Biochemist: What surface does this minibinder cover on its target, an F420-dependent oxidoreductase-like protein from Actinomycetes? Here are the sequences.

Target: MELGVALTPAATGNAVDDVVAAARRAADAGLRSAWIGQRFDHDAIALAGIVGREVPGLRVGTSAVPIFARHPLLVSGQAQTSQAAAHGRFRLGLGLGAKELVEPAFGVPYERPITRLREFLTALRSLLDTGTADFRGETLTAAPPMPAAVAGAEPPVPVLVAAMAPQALGVAGELADGTLPFLAGPRALGEHIVPRITAAAERAGRPAPRVVALVAGVVTGEADRLRTWRLLGDLTRS

Starting binder: MLDFEEAIKFIKKKEKEGAEFLGIYVDIDPDVKELISDLPVYVDGELYIITLTYIKDPEDGSAEISISLRKVESN

The predicted pose of the binder on its target:
Amino acid sequence: MELGVALTPAATGNAVDDVVAAARRAADAGLRSAWIGQRFDHDAIALAGIVGREVPGLRVGTSAVPIFARHPLLVSGQAQTSQAAAHGRFRLGLGLGAKELVEPAFGVPYERPITRLREFLTALRSLLDTGTADFRGETLTAAPPMPAAVAGAEPPVPVLVAAMAPQALGVAGELADGTLPFLAGPRALGEHIVPRITAAAERAGRPAPRVVALVAGVVTGEADRLRTWRLLGDLTRS
Amino acid sequence: MLDFEEAIKFIKKKEKEGAEFLGIYVDIDPDVKELISDLPVYVDGELYIITLTYIKDPEDGSAEISISLRKVESN
Repeated sequence: MELGVALTPAATGNAVDDVVAAARRAADAGLRSAWIGQRFDHDAIALAGIVGREVPGLRVGTSAVPIFARHPLLVSGQAQTSQAAAHGRFRLGLGLGAKELVEPAFGVPYERPITRLREFLTALRSLLDTGTADFRGETLTAAPPMPAAVAGAEPPVPVLVAAMAPQALGVAGELADGTLPFLAGPRALGEHIVPRITAAAERAGRPAPRVVALVAGVVTGEADRLRTWRLLGDLTRS
Repeated sequence: MLDFEEAIKFIKKKEKEGAEFLGIYVDIDPDVKELISDLPVYVDGELYIITLTYIKDPEDGSAEISISLRKVESN
């Protein structure tokens, strides 16, 4: 079992310096990973790469980057750059996003989300694993005319998918390395999410998927946060 | 002891009182069949335990998962 923490950059001062300092404190406490969410402010992939470069030994990831309004060529370049910056310690968490946010914020149709996810992951896996793609699908094309590999982005970036619907879990089991459940209660996670992604991975002849579960808690102030992180860090050392 | 629904209500109450969300990511290895983890958390200077249980069914790949919260008494 490995424990990590969610980090959110400060709204004041230098947000990058703030999150790096918090990541250092988490690593010093013995926590093994840091996870950064994607809203409309910072770029979570870039920020995770900066943290991974500045905090040796800490694993870093996104939880999670929506695929809509994004393209696998761009995400591949970003993810590979962060993997190189983190010396192989970056993990890419992706999700579908919400129609109610995507359409008004980006002005793009949220259509055929399962087809989009499948095509996005198919192209992305080719780019991450081989540094090239020649994908021509119904919802996107990814066919760079030159190599798309980033030197030093090794091993290939692991991909996790925050998926809850049966068809999305099917795609994640076939094409991703695991799941990053979001807002799911323990019953839904155990009875629906885990078994569906596991069965899909088995049918596709892929390894058992990794499960990175988010456990919700609260803290009151910096002293309680640091005491909590030290106790959680002690669990990882035992 | 608080079950999952009661624990969520406790968390929301503390957030209204000015507490900050604490996200703990538990990275479970694919070959783990059983995990019981007591995750300590300090809230208002008091120690609480979040207990995560995870028991994977070897036949169908489902899991029994529970989350509960208890305060650690000081006596």

Structural biologist: It covers a largely nonpolar stretch of strands and the helices beside them. The binder's first strand makes backbone hydrogen bonds with target segments 2–6 and 211–219. Its second strand lies against the helix carrying target L231 and L232, and its fourth meets the one beginning at P186. All structures and binding effects here come from computation, not from experiment.

Biochemist: What happens with E15R/I28V/L39Q?

Structural biologist: The modelled interaction gets much weaker. Binder position 15, in the first helix, still touches target V218, and 28 keeps its backbone bond to target V211. The clearest change is in the second strand, where L39 nestles against target L3, V215 and L232 but glutamine only grazes them. A polar amide probably suits that greasy patch poorly, though three simultaneous substitutions leave the cause uncertain.

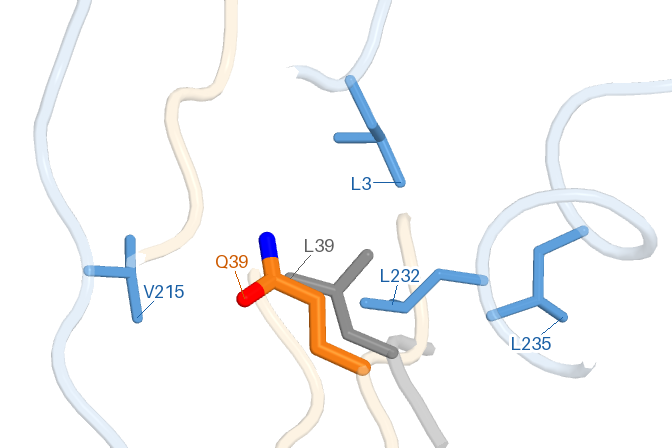
L39Q beside target L3, V215, L232 and L235, with the old side chain gray, the new one orange and target residues blue. In every panel, a dashed line is a polar contact in that particular model; the discussion ignores those that don't recur across predictions.

Biochemist: And L47A?

Structural biologist: It is predicted to destabilize the complex. L47, in the binder's third strand, only brushes target L231, and alanine has no steady contact. So small a loss hardly explains the result; leucine may also support the binder's fold.

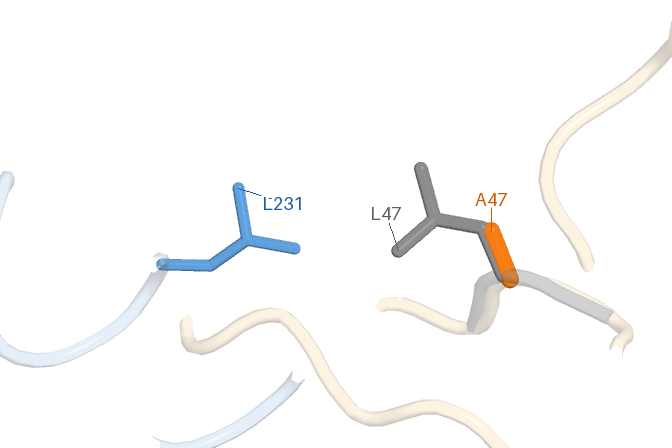
L47A near target L231.

Biochemist: What does I65V do?

Structural biologist: The modelled interaction gets stronger, so this variant becomes the parent sequence. In the binder's fourth strand, isoleucine touches target P186, L189 and G190, while valine touches P186 and G190. A shorter nonpolar side chain might sit more comfortably against that helix, but the contacts show no obvious gain.

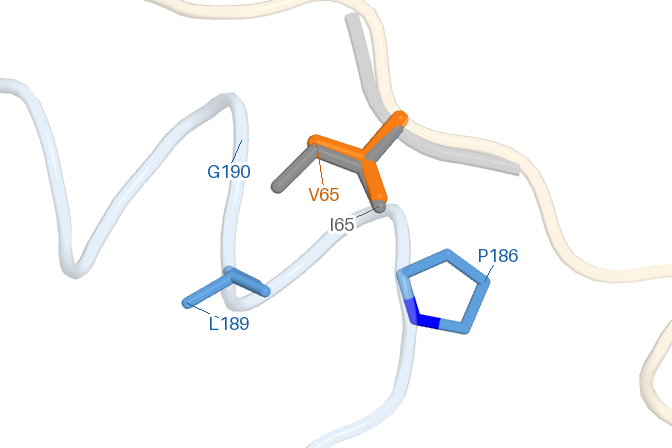
I65V with target P186, L189 and G190.

Biochemist: How does Y25F/G61F/V65T compare with that?

Structural biologist: Predicted binding is essentially unchanged, and the parent sequence stays. At binder position 25, phenylalanine gives up the hydrogen bond to target S63 but keeps the ring's broad contact, including W35 and L214. In the fourth strand, F61 adds packing against target P195, T198, A199 and E202, while T65 retains only P186. Gains and losses may cancel.

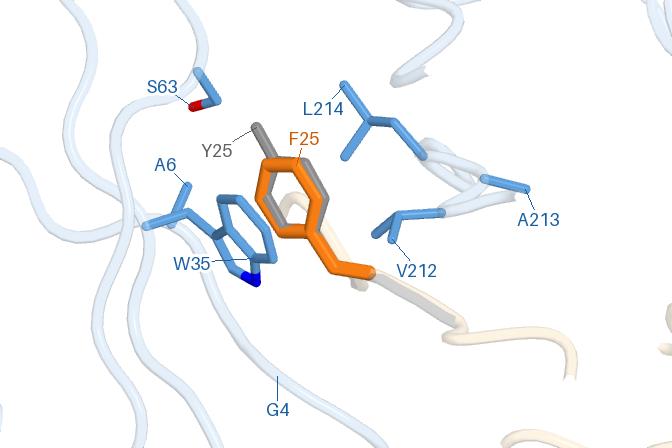
Y25F among target G4, A6, W35, S63, V212, A213 and L214.

Biochemist: What about E20L/V26I/P40A?

Structural biologist: This is predicted to destabilize the complex severely, and no reliable binding arrangement emerges. In the parent sequence, binder E20 forms a salt bridge with target R225, V26 rests on target M1 and L3, and P40 on target L231 and L232. Lost charge pairing, crowding or a changed strand shape could each contribute.

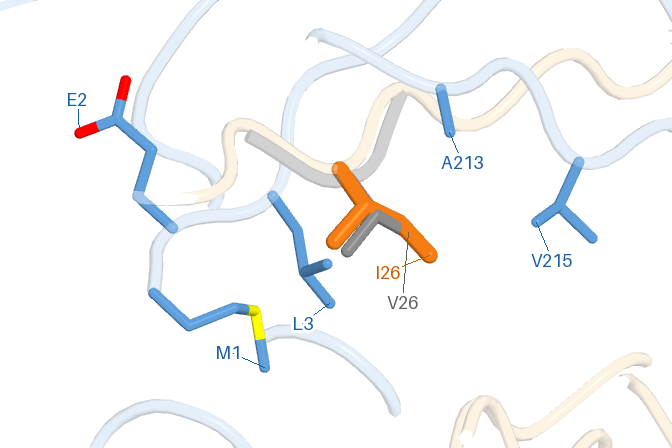
V26I with target M1, E2, L3, A213 and V215.

Biochemist: And P30V alone?

Structural biologist: The modelled interaction weakens. Proline, in the loop after the binder's first strand, lies against target A208, P209 and R210. Valine meets target V194 and V211 instead, and binder D29 loses its salt bridge to target R210. Proline's rigid ring plausibly holds this loop in place.

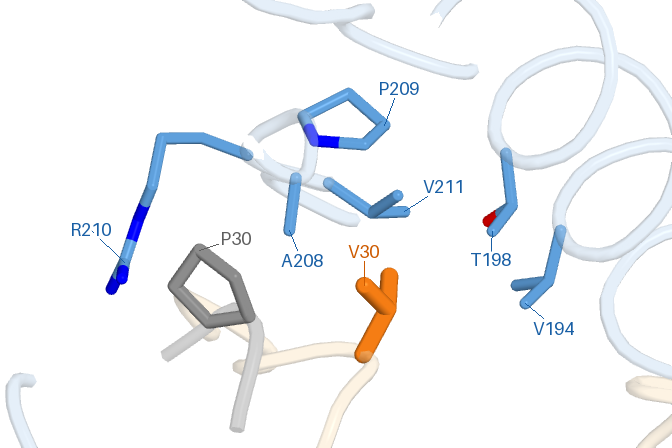
P30V with target V194, T198 and the A208–V211 segment.

Biochemist: Where does E15M/A19G/S37A lead?

Structural biologist: It is predicted to stabilize the complex, and all three substitutions enter the parent sequence. Binder M15 and the loop residue G19 touch target V218 more lightly than their predecessors. A37, in the second strand, keeps the contact with target M1, and binder D44 regains packing on target T220. These shifts don't clearly explain the gain, and no one substitution can be credited.

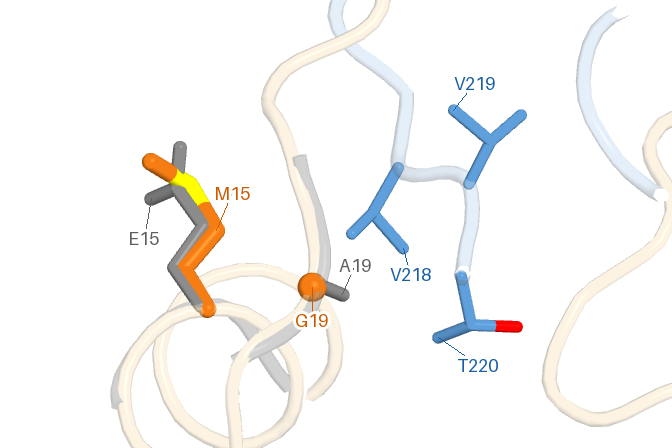
A19G and E15M near target V218, V219 and T220.

Biochemist: What is the effect of V41A?

Structural biologist: The modelled interaction holds about steady, so valine stays. This second-strand position loses most of its contact with target T228, while binder L22 picks up contact there, perhaps compensating.

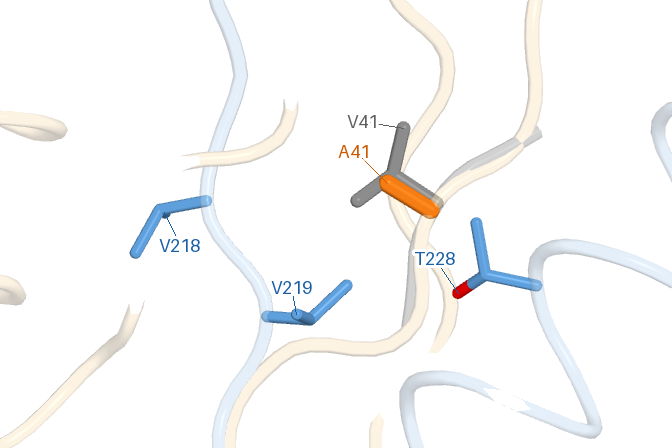
V41A beside target V218, V219 and T228.

Biochemist: And L22W/A37G/D60N?

Structural biologist: The modelled interaction becomes far weaker. Binder L22 lies along target G217, V218 and V219. Tryptophan keeps the backbone bond to G217 but reaches toward target T228 and W229, and neighboring binder G23 loses its backbone bond to target A6. The bulky ring may disturb strand pairing. However, binder G37 also loosens its hold on target M1, so the blame is uncertain. Loop position 60 just skims target P195 either way.

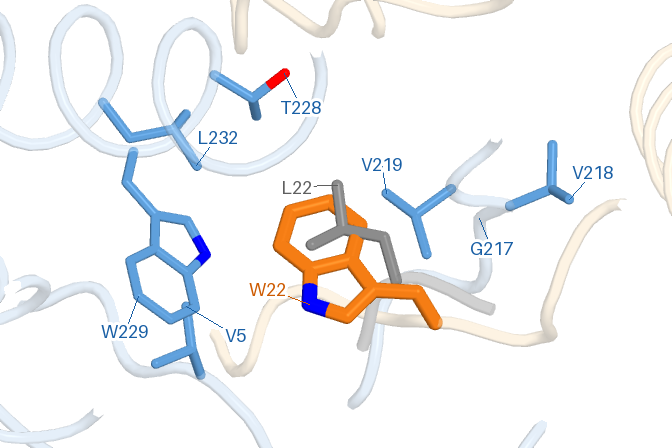
L22W among target V5, G217, V218, V219, T228, W229 and L232.

Biochemist: How does D29E/L35M/K56E fare?

Structural biologist: The prediction is a less stable complex. Binder E29 preserves the salt bridge to target R210. M35, in the second strand, has less contact with target M1 than leucine does, and third-strand E56 loses lysine's faint contacts with target V194 and T198. Any of the three could be responsible.

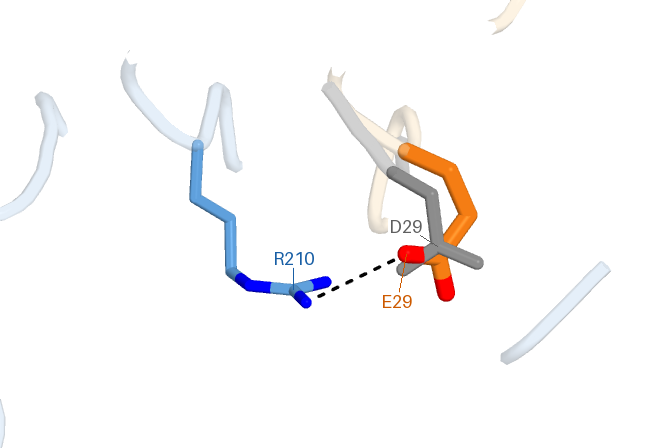
D29E beside target R210.

Biochemist: What about I24V?

Structural biologist: There is no appreciable change in the modelled interaction, and isoleucine is retained. Both residues, in the binder's first strand, bond through the backbone to target V215 and touch target L232. The extra carbon appears dispensable.

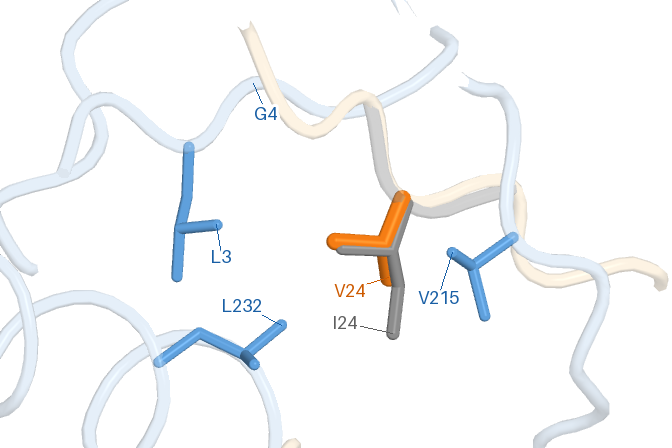
I24V with target L3, G4, V215 and L232.

Biochemist: And L39I?

Structural biologist: It is predicted to destabilize the complex. Of leucine's three target partners, L3, V215 and L232, isoleucine keeps only V215, and binder P40 also loses target L232. Isoleucine is just as nonpolar but branches closer to the backbone, which suggests that shape matters here too.

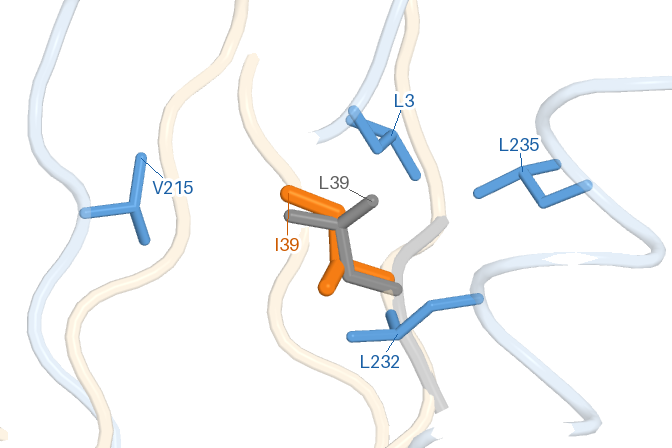
L39I with target L3, V215, L232 and L235.

Biochemist: What comes of F21Y/I28Q/Y42L?

Structural biologist: The modelled interaction weakens sharply. Binder Y21 still touches target A216 and adds a hydrogen bond with R225. Q28 trades the backbone pairing with target V211 for a bond with R210, and binder D29 loses its salt bridge. In the second strand, L42 lacks tyrosine's hydrogen bond to target R227 and its packing on L231. Either the frayed strand end or the missing ring could be costly.

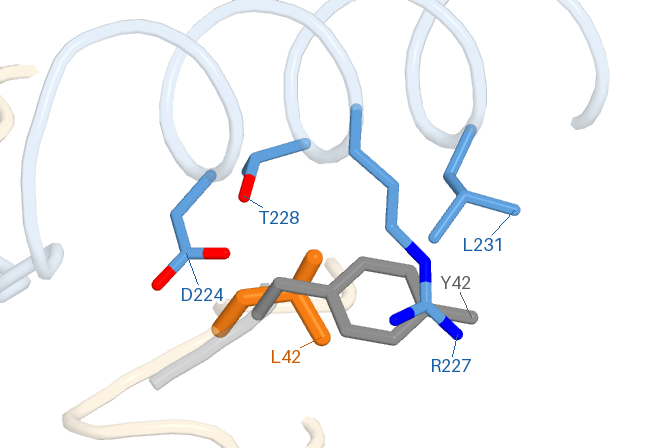
Y42L against target D224, R227, T228 and L231.

Biochemist: What does D27A do?

Structural biologist: Predicted stability is about the same, so the parent sequence is kept. Binder D27 forms salt bridges with target R91 and R210 but sits near the like-charged target E2. Alanine keeps the backbone bond to E2 and removes both attraction and repulsion, which may offset each other.

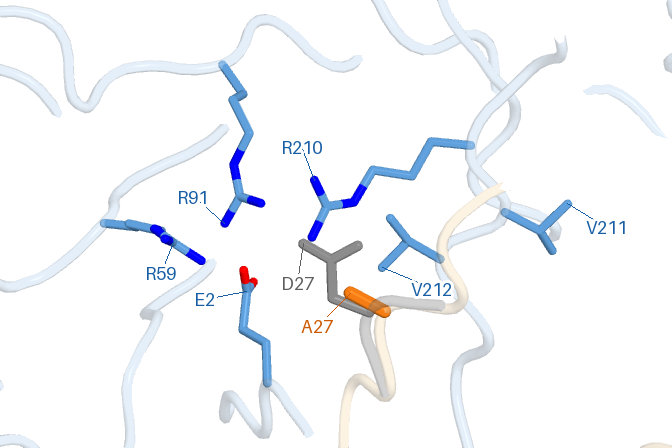
D27A near target E2, R59, R91, R210, V211 and V212.

Biochemist: And L39E?

Structural biologist: It is predicted to destabilize the complex greatly, leaving no trustworthy bound structure. Burying a charge among target L3, V215 and L232 would be expensive. Together with the glutamine and isoleucine variants, this suggests the patch needs both leucine's nonpolar character and its shape.

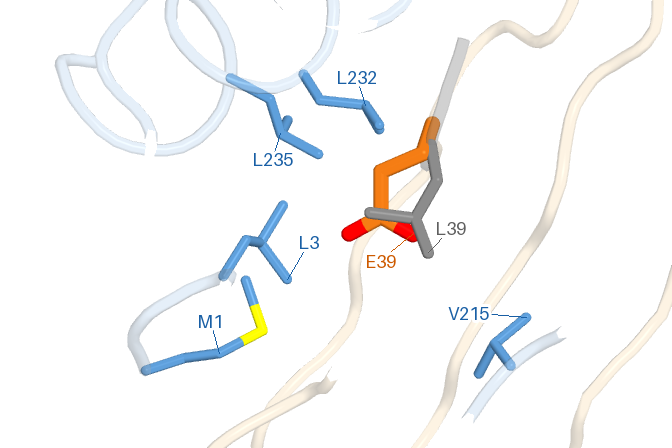
L39E with target M1, L3, V215, L232 and L235.

Biochemist: Which design is best overall?

Structural biologist: The one carrying E15M/A19G/S37A/I65V. Its modelled interaction is much stronger than the starting binder's, and the interface is predicted with confidence.

Final binder: MLDFEEAIKFIKKKMKEGGEFLGIYVDIDPDVKELIADLPVYVDGELYIITLTYIKDPEDGSAEVSISLRKVESN

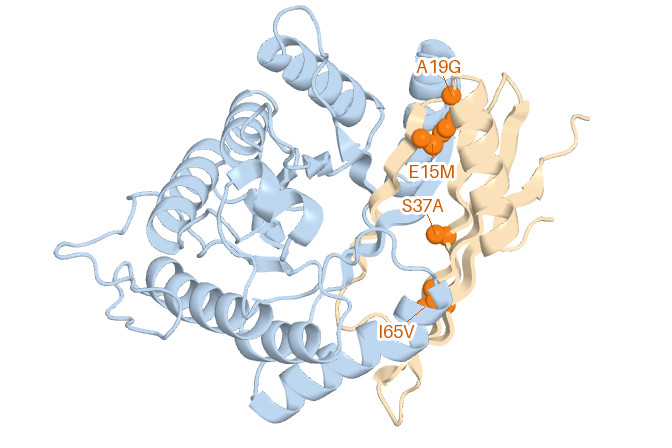
The final complex, with the target pale blue, the binder pale orange and side chains that differ from the start as orange spheres.

Biochemist: So what does this target want from a binder?

Structural biologist: The predictions favor a strand at binder positions 20–28 that keeps its backbone bonds to both target segments. Single substitutions support leucine at 39 against target L3, V215 and L232, proline at 30 against target A208–R210, valine over isoleucine at 65 beside target P186, and leucine over alanine at 47.

Less certainly, since the evidence comes from combined substitutions, they favor binder E20 near target R225, L22 along target V218, an aromatic ring at 25, Y42 against target R227 and L231, and M15, G19 and A37 as a group. Binder positions 24, 27 and 41 each tolerate a smaller side chain. They disfavor charge or altered branching at 39, and probably polar residues there, great bulk at 22 and anything that loosens the strand pairing.